The target surface in question is a patch of strands and adjoining loops on the sporulation protein YqfC from Bacillota, where tyrosines and aliphatic side chains lie among charged ones. The binder is an antibody Fv.

Target sequence: MMFSFLKKKKADNRELYRRIDKKPLKYVTERDLETYVESVIGKEGRINIYDDEIAIYCNGTEVFRCKLDGADIGELMSMEGAVLKGVDIKTGKTRSIVAYYKYYRKV

Starting design: VH: EVQLVQSGGGLVKPGGSLRLSCAASGITLSNNFMSWVRQAPGKGLEWVSVILNSGRTFYADSVKGRFTISRDNSKNTLYLQMNSLRAEDTAVYYCARRSGEILSTMALDYWGQGTLVTVSS VL: DIQMTQSPSSLSASVGDRVTITCRASQSIYFFLNWYQQKPGKAPKLLIYAADYLESGVPSRFSGSGSETEFTLTISSLHPDDFATYYCQQGYGGLPLTFGQGTKVEIK

In silico complex, binder last:
Amino acid sequence: MMFSFLKKKKADNRELYRRIDKKPLKYVTERDLETYVESVIGKEGRINIYDDEIAIYCNGTEVFRCKLDGADIGELMSMEGAVLKGVDIKTGKTRSIVAYYKYYRKV
Amino acid sequence: EVQLVQSGGGLVKPGGSLRLSCAASGITLSNNFMSWVRQAPGKGLEWVSVILNSGRTFYADSVKGRFTISRDNSKNTLYLQMNSLRAEDTAVYYCARRSGEILSTMALDYWGQGTLVTVSS
Amino acid sequence: DIQMTQSPSSLSASVGDRVTITCRASQSIYFFLNWYQQKPGKAPKLLIYAADYLESGVPSRFSGSGSETEFTLTISSLHPDDFATYYCQQGYGGLPLTFGQGTKVEIK
Repeated sequence: MMFSFLKKKKADNRELYRRIDKKPLKYVTERDLETYVESVIGKEGRINIYDDEIAIYCNGTEVFRCKLDGADIGELMSMEGAVLKGVDIKTGKTRSIVAYYKYYRKV
Repeated sequence: EVQLVQSGGGLVKPGGSLRLSCAASGITLSNNFMSWVRQAPGKGLEWVSVILNSGRTFYADSVKGRFTISRDNSKNTLYLQMNSLRAEDTAVYYCARRSGEILSTMALDYWGQGTLVTVSS
Repeated sequence: DIQMTQSPSSLSASVGDRVTITCRASQSIYFFLNWYQQKPGKAPKLLIYAADYLESGVPSRFSGSGSETEFTLTISSLHPDDFATYYCQQGYGGLPLTFGQGTKVEIK
């Protein structure tokens, strides 16, 4: 049953979105899609989730925004950050962003 | 349990060739970045080469054109083909995995036991 | 290439001592700094990644700090198992990966 699977996926993502929304960030990096080498693109940031979009800000400047639909979003296993891969709304290019939390506890 | 078991070292004369092997278990090599790192006797660590999960390869300038990193996905085994060997290539060679959980730092979280290569007349 | 310089090159210490090792980068590497422990005849073992994140299974007496160009590895109370050589390694800016020259911690 297709509706059953869609509801479950949506519910799983809601918990993730609650955990990461409004998180303060110490660093934001962009990961090269081919080599996975990261460059720092901002400091002192924040993740904001809106109705259908997710955005990353650094010092009040938006550095990334994409639609939630079609994005690949997850947390690192040690809970030190979030990985976001999606199509940048402004440029139409796929970008991979790593958002490192300012506060975390390693378990 | 992740294990990287190395073989293929030994004594070789300058100008000779040698192939090192690193057999993996507990991880799939084609899903990982795999590196070779060497350590000359009594010296520090030197990165040699990496193969990405895509199959793209990179080399240190000191070995470029002489060494070839490769993998055999069906045997889950990493290789380093070393040609035109020189005395300064004498070292313990380690294979190592880049940590997938630490994407930004290029940390090497699993290492093989090391294989000694001696290049001497 | 980014050069990594460790200090001291070696030190002698007693069990229970607090040990501090410093690593300096030739340019900013932000937090992209890893620490390894290596015992004679053994492969290096990852201790700390991303400057201050402790690798799973590493004792809590090990800690890392620093950012940009200056980083520190601290062992709060030295154990017999901690006599080894320690290496820092940078992973910023791609390849090559570069290591510090090592710090040998010896029993006094």

All structures and binding effects here are computed predictions, and experiments might disagree. Numbering is sequential along each chain. Binder residues are marked VH or VL, and unmarked residues belong to the target.

## Round 1

The starting design has no reliable pose, so its contacts are unknown. Should you prioritize VL Tyr30Met + Tyr92Leu, in CDR-L1 and CDR-L3?

No, predicted binding falls. Two aromatic rings give way to flexible hydrophobic side chains, but the pose remains uncertain and offers no explanation.

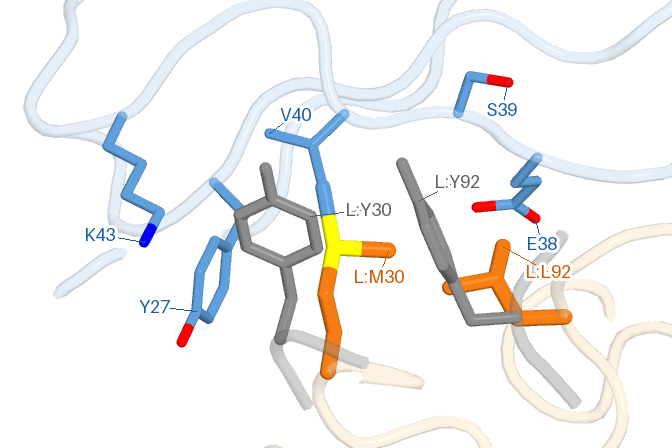
VL Tyr30Met + Tyr92Leu, with old side chains gray, new ones orange, and target Tyr27, Glu38, Ser39, Val40 and Lys43 blue. Dashes in these pictures mark polar contacts in a single prediction; the text counts only contacts that most of the models share.

## Round 2

Is the starting design improved by VH Arg98Ser + VL Phe32Tyr + VL Gly93Asn, in CDR-H3, CDR-L1 and CDR-L3?

It appears not; modelled binding worsens. Without a trustworthy pose, the lost charge, added hydroxyl and replaced glycine cannot be tied to contacts.

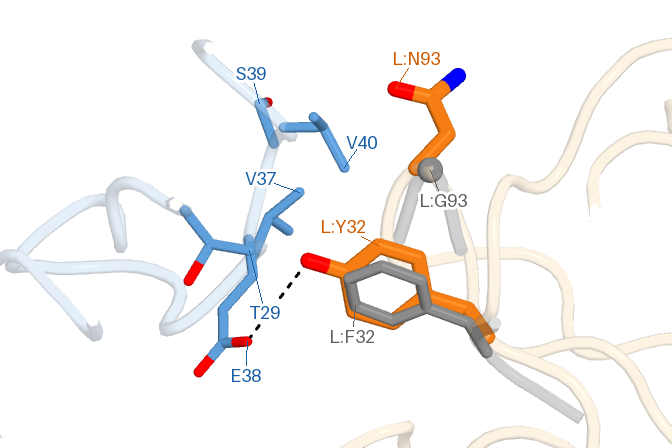
VL Phe32Tyr + Gly93Asn near target Thr29 and Val37 through Val40.

## Round 3

What would you expect from VH Leu52Gly + VL Tyr49Ile + VL Tyr92Phe, which trim side chains in CDR-H2, the framework and CDR-L3?

Expect weaker binding, most likely. The binder still cannot be placed reliably, and the start remains the best design so far.

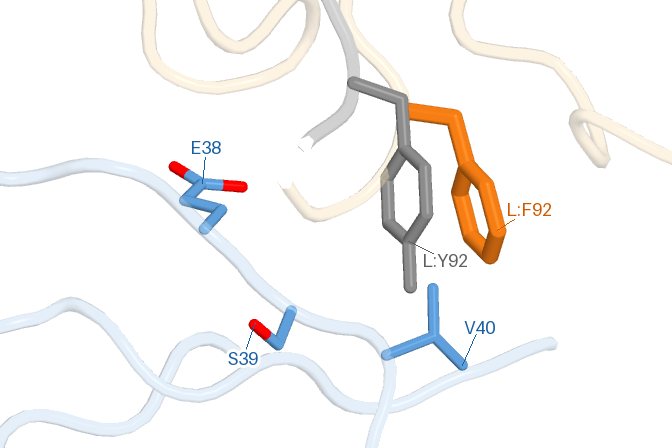
VL Tyr92Phe beside target Glu38, Ser39 and Val40.

## Round 4

Does VL Tyr30Met + Tyr53His, replacing tyrosines in CDR-L1 and CDR-L2, weaken binding?

Yes, it is predicted to. Again there is no dependable structure to say why.

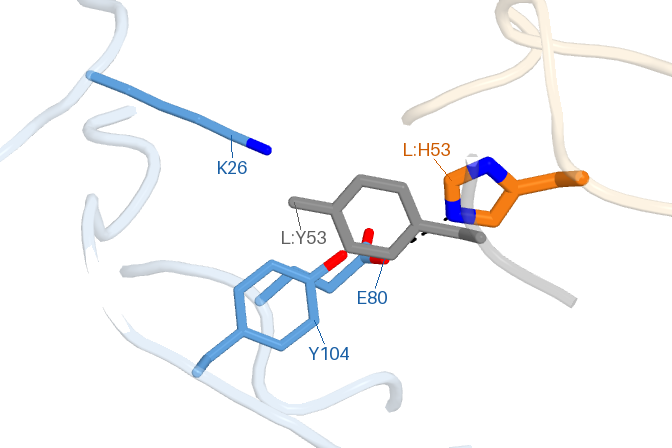
VL Tyr53His near target Lys26, Glu80 and Tyr104.

## Round 5

VH Glu101Gly + VL Tyr53Phe removes an acid from CDR-H3 and a hydroxyl from CDR-L2. Does this improve or worsen binding?

It greatly improves predicted binding, and both mutations are kept. A credible pose emerges, with VL Phe53 against Glu80 and Lys106, and VH Gly101 grazing Arg31. Glycine may let the loop settle where a glutamate would not fit, though neither mutation is tested alone.

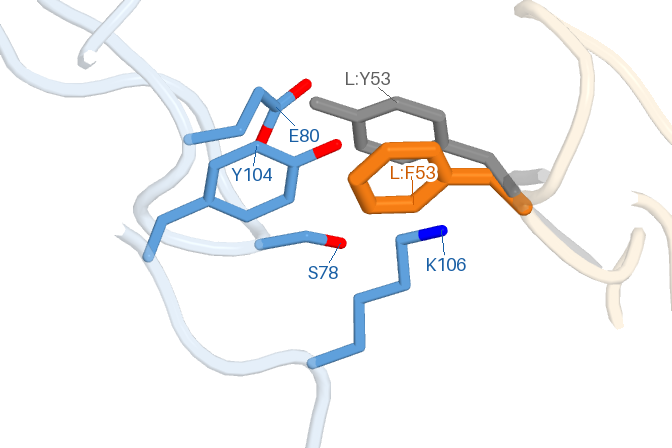
VL Tyr53Phe near target Glu80, Tyr104 and Lys106, with the old binder laid onto the new pose.

## Round 6

VH Phe33 in CDR-H1 rests on Thr35 and Tyr36, VH Gly100 in CDR-H3 has a backbone hydrogen bond to Arg31, and VL Gly94 in CDR-L3 brushes Val37. Is VH Phe33Ile + VH Gly100Ile + VL Gly94Phe worth prioritizing?

Yes, computed binding rises, and all three carry forward. VH Ile33 retains Tyr36, VH Ile100 keeps the hydrogen bond while also reaching Tyr36, and VL Phe94 covers Thr35 and Val37. VH Leu103 gains a backbone hydrogen bond to Glu38 and packing against Tyr100. Hydrophobic side chains in place of glycines probably fill empty space.

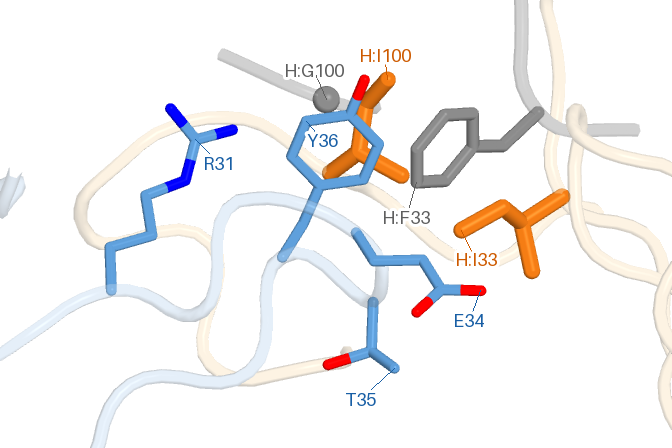
VH Phe33Ile + Gly100Ile with target Arg31, Glu34, Thr35 and Tyr36.

## Round 7

In CDR-H2, VH Ser54 skims Glu34 and VH Arg56 forms a salt bridge with it, while VH Gly101 lightly touches Arg31 and Glu38. Is the binder improved by VH Ser54Thr + Arg56Gln + Gly101Asp?

Apparently not; predicted binding worsens sharply, and the pose becomes unreliable. Glutamine cannot form the salt bridge, and aspartate returns an acid to the neighborhood of Glu38, so either could contribute.

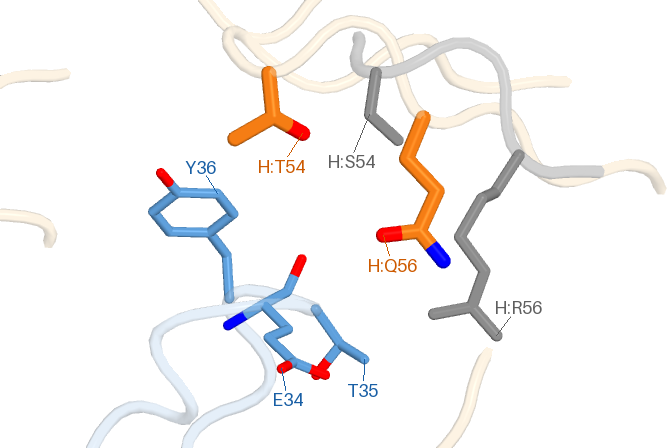
VH Ser54Thr + Arg56Gln beside target Glu34, Thr35 and Tyr36.

## Round 8

VH Asn53 in CDR-H2 just reaches Glu34 and Tyr36, and VH Ile100 engages Arg31 and Tyr36. What would you expect of VH Asn53Pro + Ile100Gly?

Expect much weaker binding. VH Pro53 lies against Tyr36, but VH Gly100 holds no lasting contact. Losing the isoleucine may loosen CDR-H3, although proline could also strain its own loop.

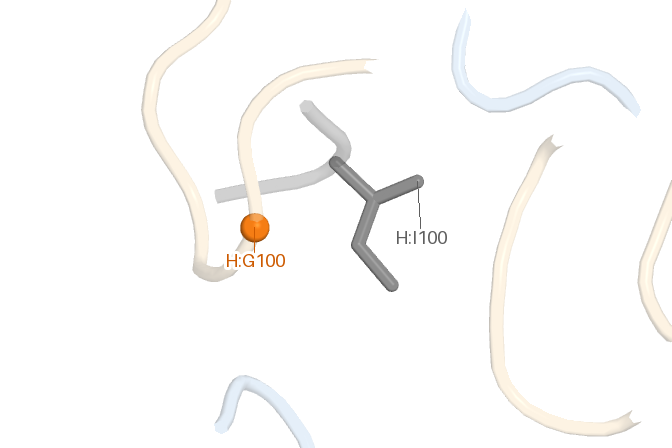
VH Ile100Gly, with the old binder laid onto the new pose and no target residue close enough to draw.

## Round 9

VL Tyr30 sits against Tyr27, Val40 and Lys43, and VL Phe94 against Thr35 and Val37. Does VL Tyr30Phe + Phe94Val weaken binding?

Yes, severely, according to the prediction. VL Phe30 keeps the same partners, but VL Val94 loses steady contact, and VH Leu103 lets go of Glu38 and Tyr100. This suggests that valine is too short to replace the ring.

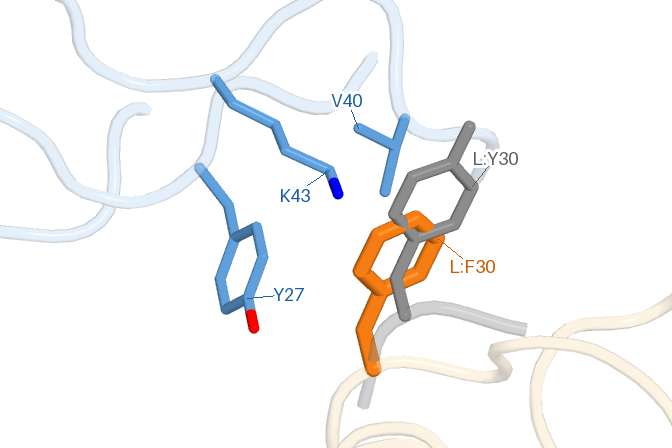
VL Tyr30Phe with target Tyr27, Val40 and Lys43.

## Round 10

VL Tyr30 and VL Phe94 start from those same contacts, while VL Phe53 only grazes Glu80 and Tyr104. Can you tell whether VL Tyr30Arg + Phe53Thr + Phe94Tyr helps or hurts?

It hurts modelled binding badly, leaving no reliable pose. Arginine might be repelled by Lys43, but no contacts are available to confirm a cause.

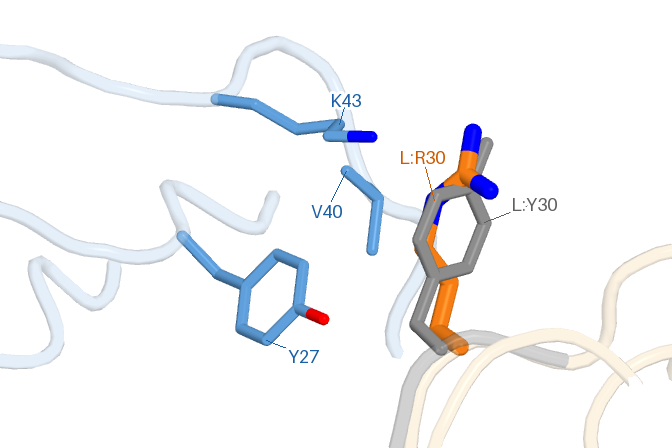
VL Tyr30Arg near target Tyr27, Val40 and Lys43, with the variant laid onto the earlier design's pose.

## Round 11

VH Ile102 in CDR-H3 nestles among Arg31, Leu76, Val83 and Val98, and VL Asp52 in CDR-L2 forms a salt bridge with Lys106. Should you prioritize VH Ile102Leu + VL Asp52Met?

No, predicted binding falls steeply. VH Leu102 keeps Leu76 and Val83 and makes a backbone hydrogen bond to Arg31, but loses Val98, while VH Leu103 loses its bond to Glu38. VL Met52 touches Tyr104 and Lys106 without pairing charges. Altered branching and the missing salt bridge are both plausible causes.

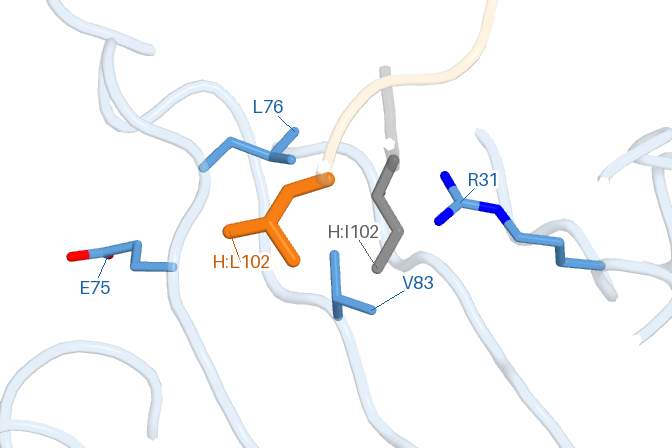
VH Ile102Leu near target Arg31, Leu76 and Val83, with the old binder laid onto the new pose.

## Round 12

VH Ile102 occupies that same largely hydrophobic patch, and VH Met106, also in CDR-H3, leans on Val37. Is the binder improved by VH Ile102Val + Met106Gln?

It appears so; computed binding strengthens, making this the best design so far. Both new residues keep their predecessors' partners, so the contacts do not explain the gain. Valine, smaller but still beta-branched, may simply fit more easily.

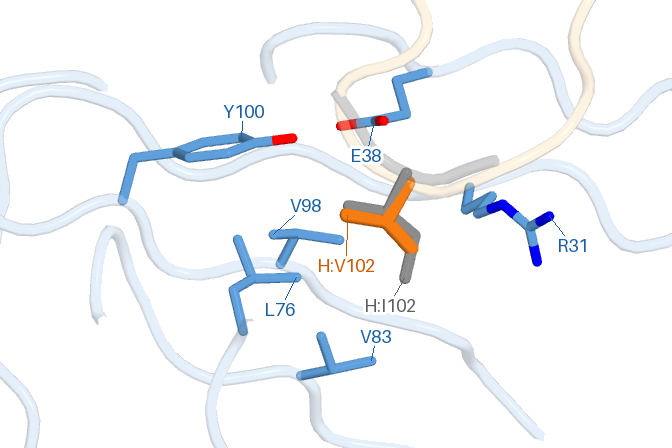
VH Ile102Val among target Arg31, Leu76, Val83 and Val98.

## Round 13

VH Leu103 now has backbone hydrogen bonds to Glu38 and Tyr100 and rests against Glu80 and Tyr100. VL Phe53 covers Glu80, Tyr104 and Lys106. What would you expect from VH Leu103Tyr + VL Phe53Tyr?

Expect far weaker binding. Both tyrosines hydrogen-bond to Glu80 and keep some packing, but the backbone bonds vanish, as do the ring contacts with Tyr104 and Lys106. Accommodating the new hydroxyls probably costs more than their bonds repay.

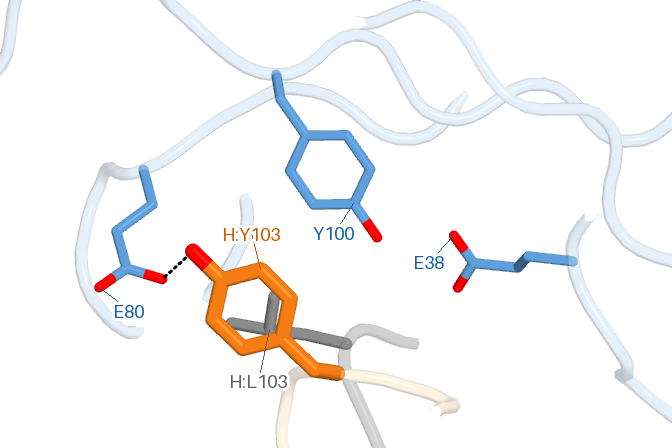
VH Leu103Tyr beside target Glu38, Glu80 and Tyr100.

## Round 14

VH Ile33 touches Tyr36, VH Gly101 brushes Arg31 and Glu38, and VL Phe53 spans Glu80, Tyr104 and Lys106. Does VH Ile33Val + VH Gly101Ser + VL Phe53Asp weaken binding?

Yes, the predicted loss is large. Neither new VH residue keeps a stable contact. VL Asp53 gains a salt bridge to Lys106 but sits close to Glu80, so repulsion and lost packing may outweigh the attraction.

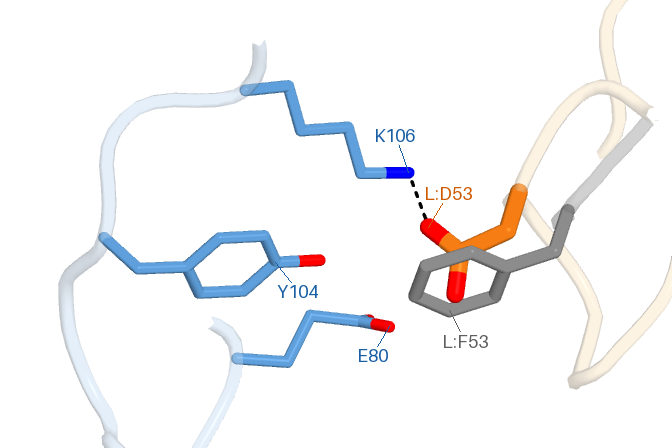
VL Phe53Asp with target Glu80, Tyr104 and Lys106.

## Round 15

In the best design so far, VL Asp52 has a backbone hydrogen bond to Lys106, and VL Gly93 just reaches Val37. Does VL Asp52Ser + Gly93Asn improve or worsen binding?

Neither; the prediction looks neutral, and the mutations are not kept. VL Ser52 hydrogen-bonds to Lys106, VL Asn93 has no persistent contact, and framework residue VL Glu68 loses its salt bridge to Lys43. A small polar residue may be enough at VL position 52.

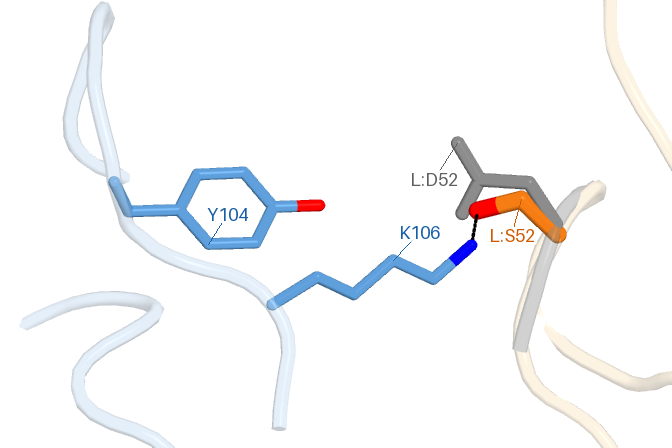
VL Asp52Ser near target Tyr104 and Lys106.

## Round 16

VH Arg56 pairs with Glu34, VH Val102 sits among Arg31, Leu76, Val83 and Val98, and VL Phe94 covers Thr35 and Val37. Would you prioritize VH Arg56Lys + VH Val102Ile + VL Phe94Tyr?

No, modelled binding drops sharply. VH Lys56 scarcely reaches Glu34, VH Ile102 retains only Leu76, VL Tyr94 loses steady contact, and VH Gln106 leaves Val37. Isoleucine fitted this patch earlier, which casts more suspicion on the other two mutations or on the combination.

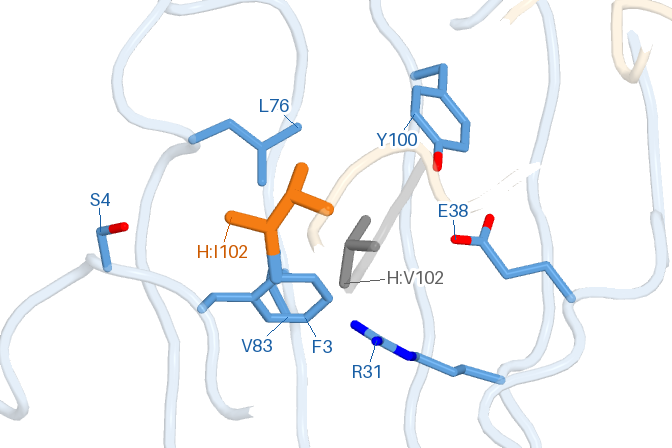
VH Val102Ile near target Arg31, Glu38, Leu76, Val83 and Tyr100.

## What this target wants

The best design overall comes from round 12 and is predicted to bind far better than the start. It carries VH Phe33Ile + Gly100Ile + Glu101Gly + Ile102Val + Met106Gln and VL Tyr53Phe + Gly94Phe.

Final design: VH: EVQLVQSGGGLVKPGGSLRLSCAASGITLSNNIMSWVRQAPGKGLEWVSVILNSGRTFYADSVKGRFTISRDNSKNTLYLQMNSLRAEDTAVYYCARRSIGVLSTQALDYWGQGTLVTVSS VL: DIQMTQSPSSLSASVGDRVTITCRASQSIYFFLNWYQQKPGKAPKLLIYAADFLESGVPSRFSGSGSETEFTLTISSLHPDDFATYYCQQGYGFLPLTFGQGTKVEIK

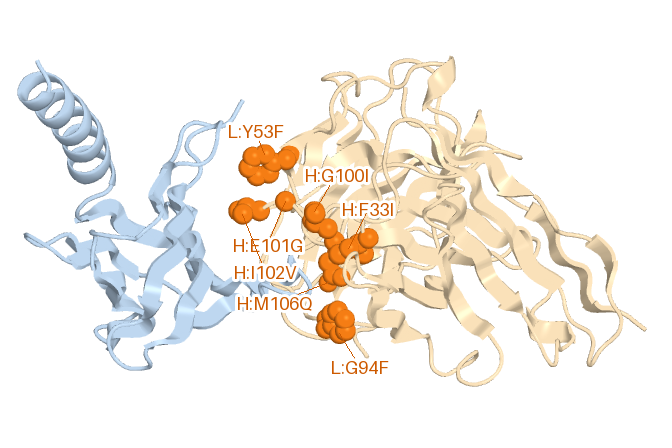
The final complex, with the target pale blue, the binder pale orange and side chains that differ from the start as orange spheres.

The predictions favor a CDR-H3 that combines aliphatic packing with backbone hydrogen bonds: VH Ile100 at Arg31 and Tyr36, a side-chain-free VH Gly101, compact VH Val102 against Leu76, Val83 and Val98, and VH Leu103 at Glu38 and Tyr100. VH Ile33 and VH Gln106 add packing at Tyr36 and Val37.

Around this core they favor rings without hydroxyls at VL Phe53, over Glu80, Tyr104 and Lys106, and at VL Phe94, over Thr35 and Val37. They also favor keeping VL Tyr30 against Tyr27 and Val40, VL Tyr92 along Ser39 and Val40, VH Arg56 paired with Glu34, and aspartate or serine at VL position 52.

The predictions argue against acids at VH position 101 or VL position 53, against shrinking VH Ile100 or VL Phe94, and against trading backbone bonds for new hydroxyl contacts. Because every round combines mutations, each of these single-position preferences remains an inference.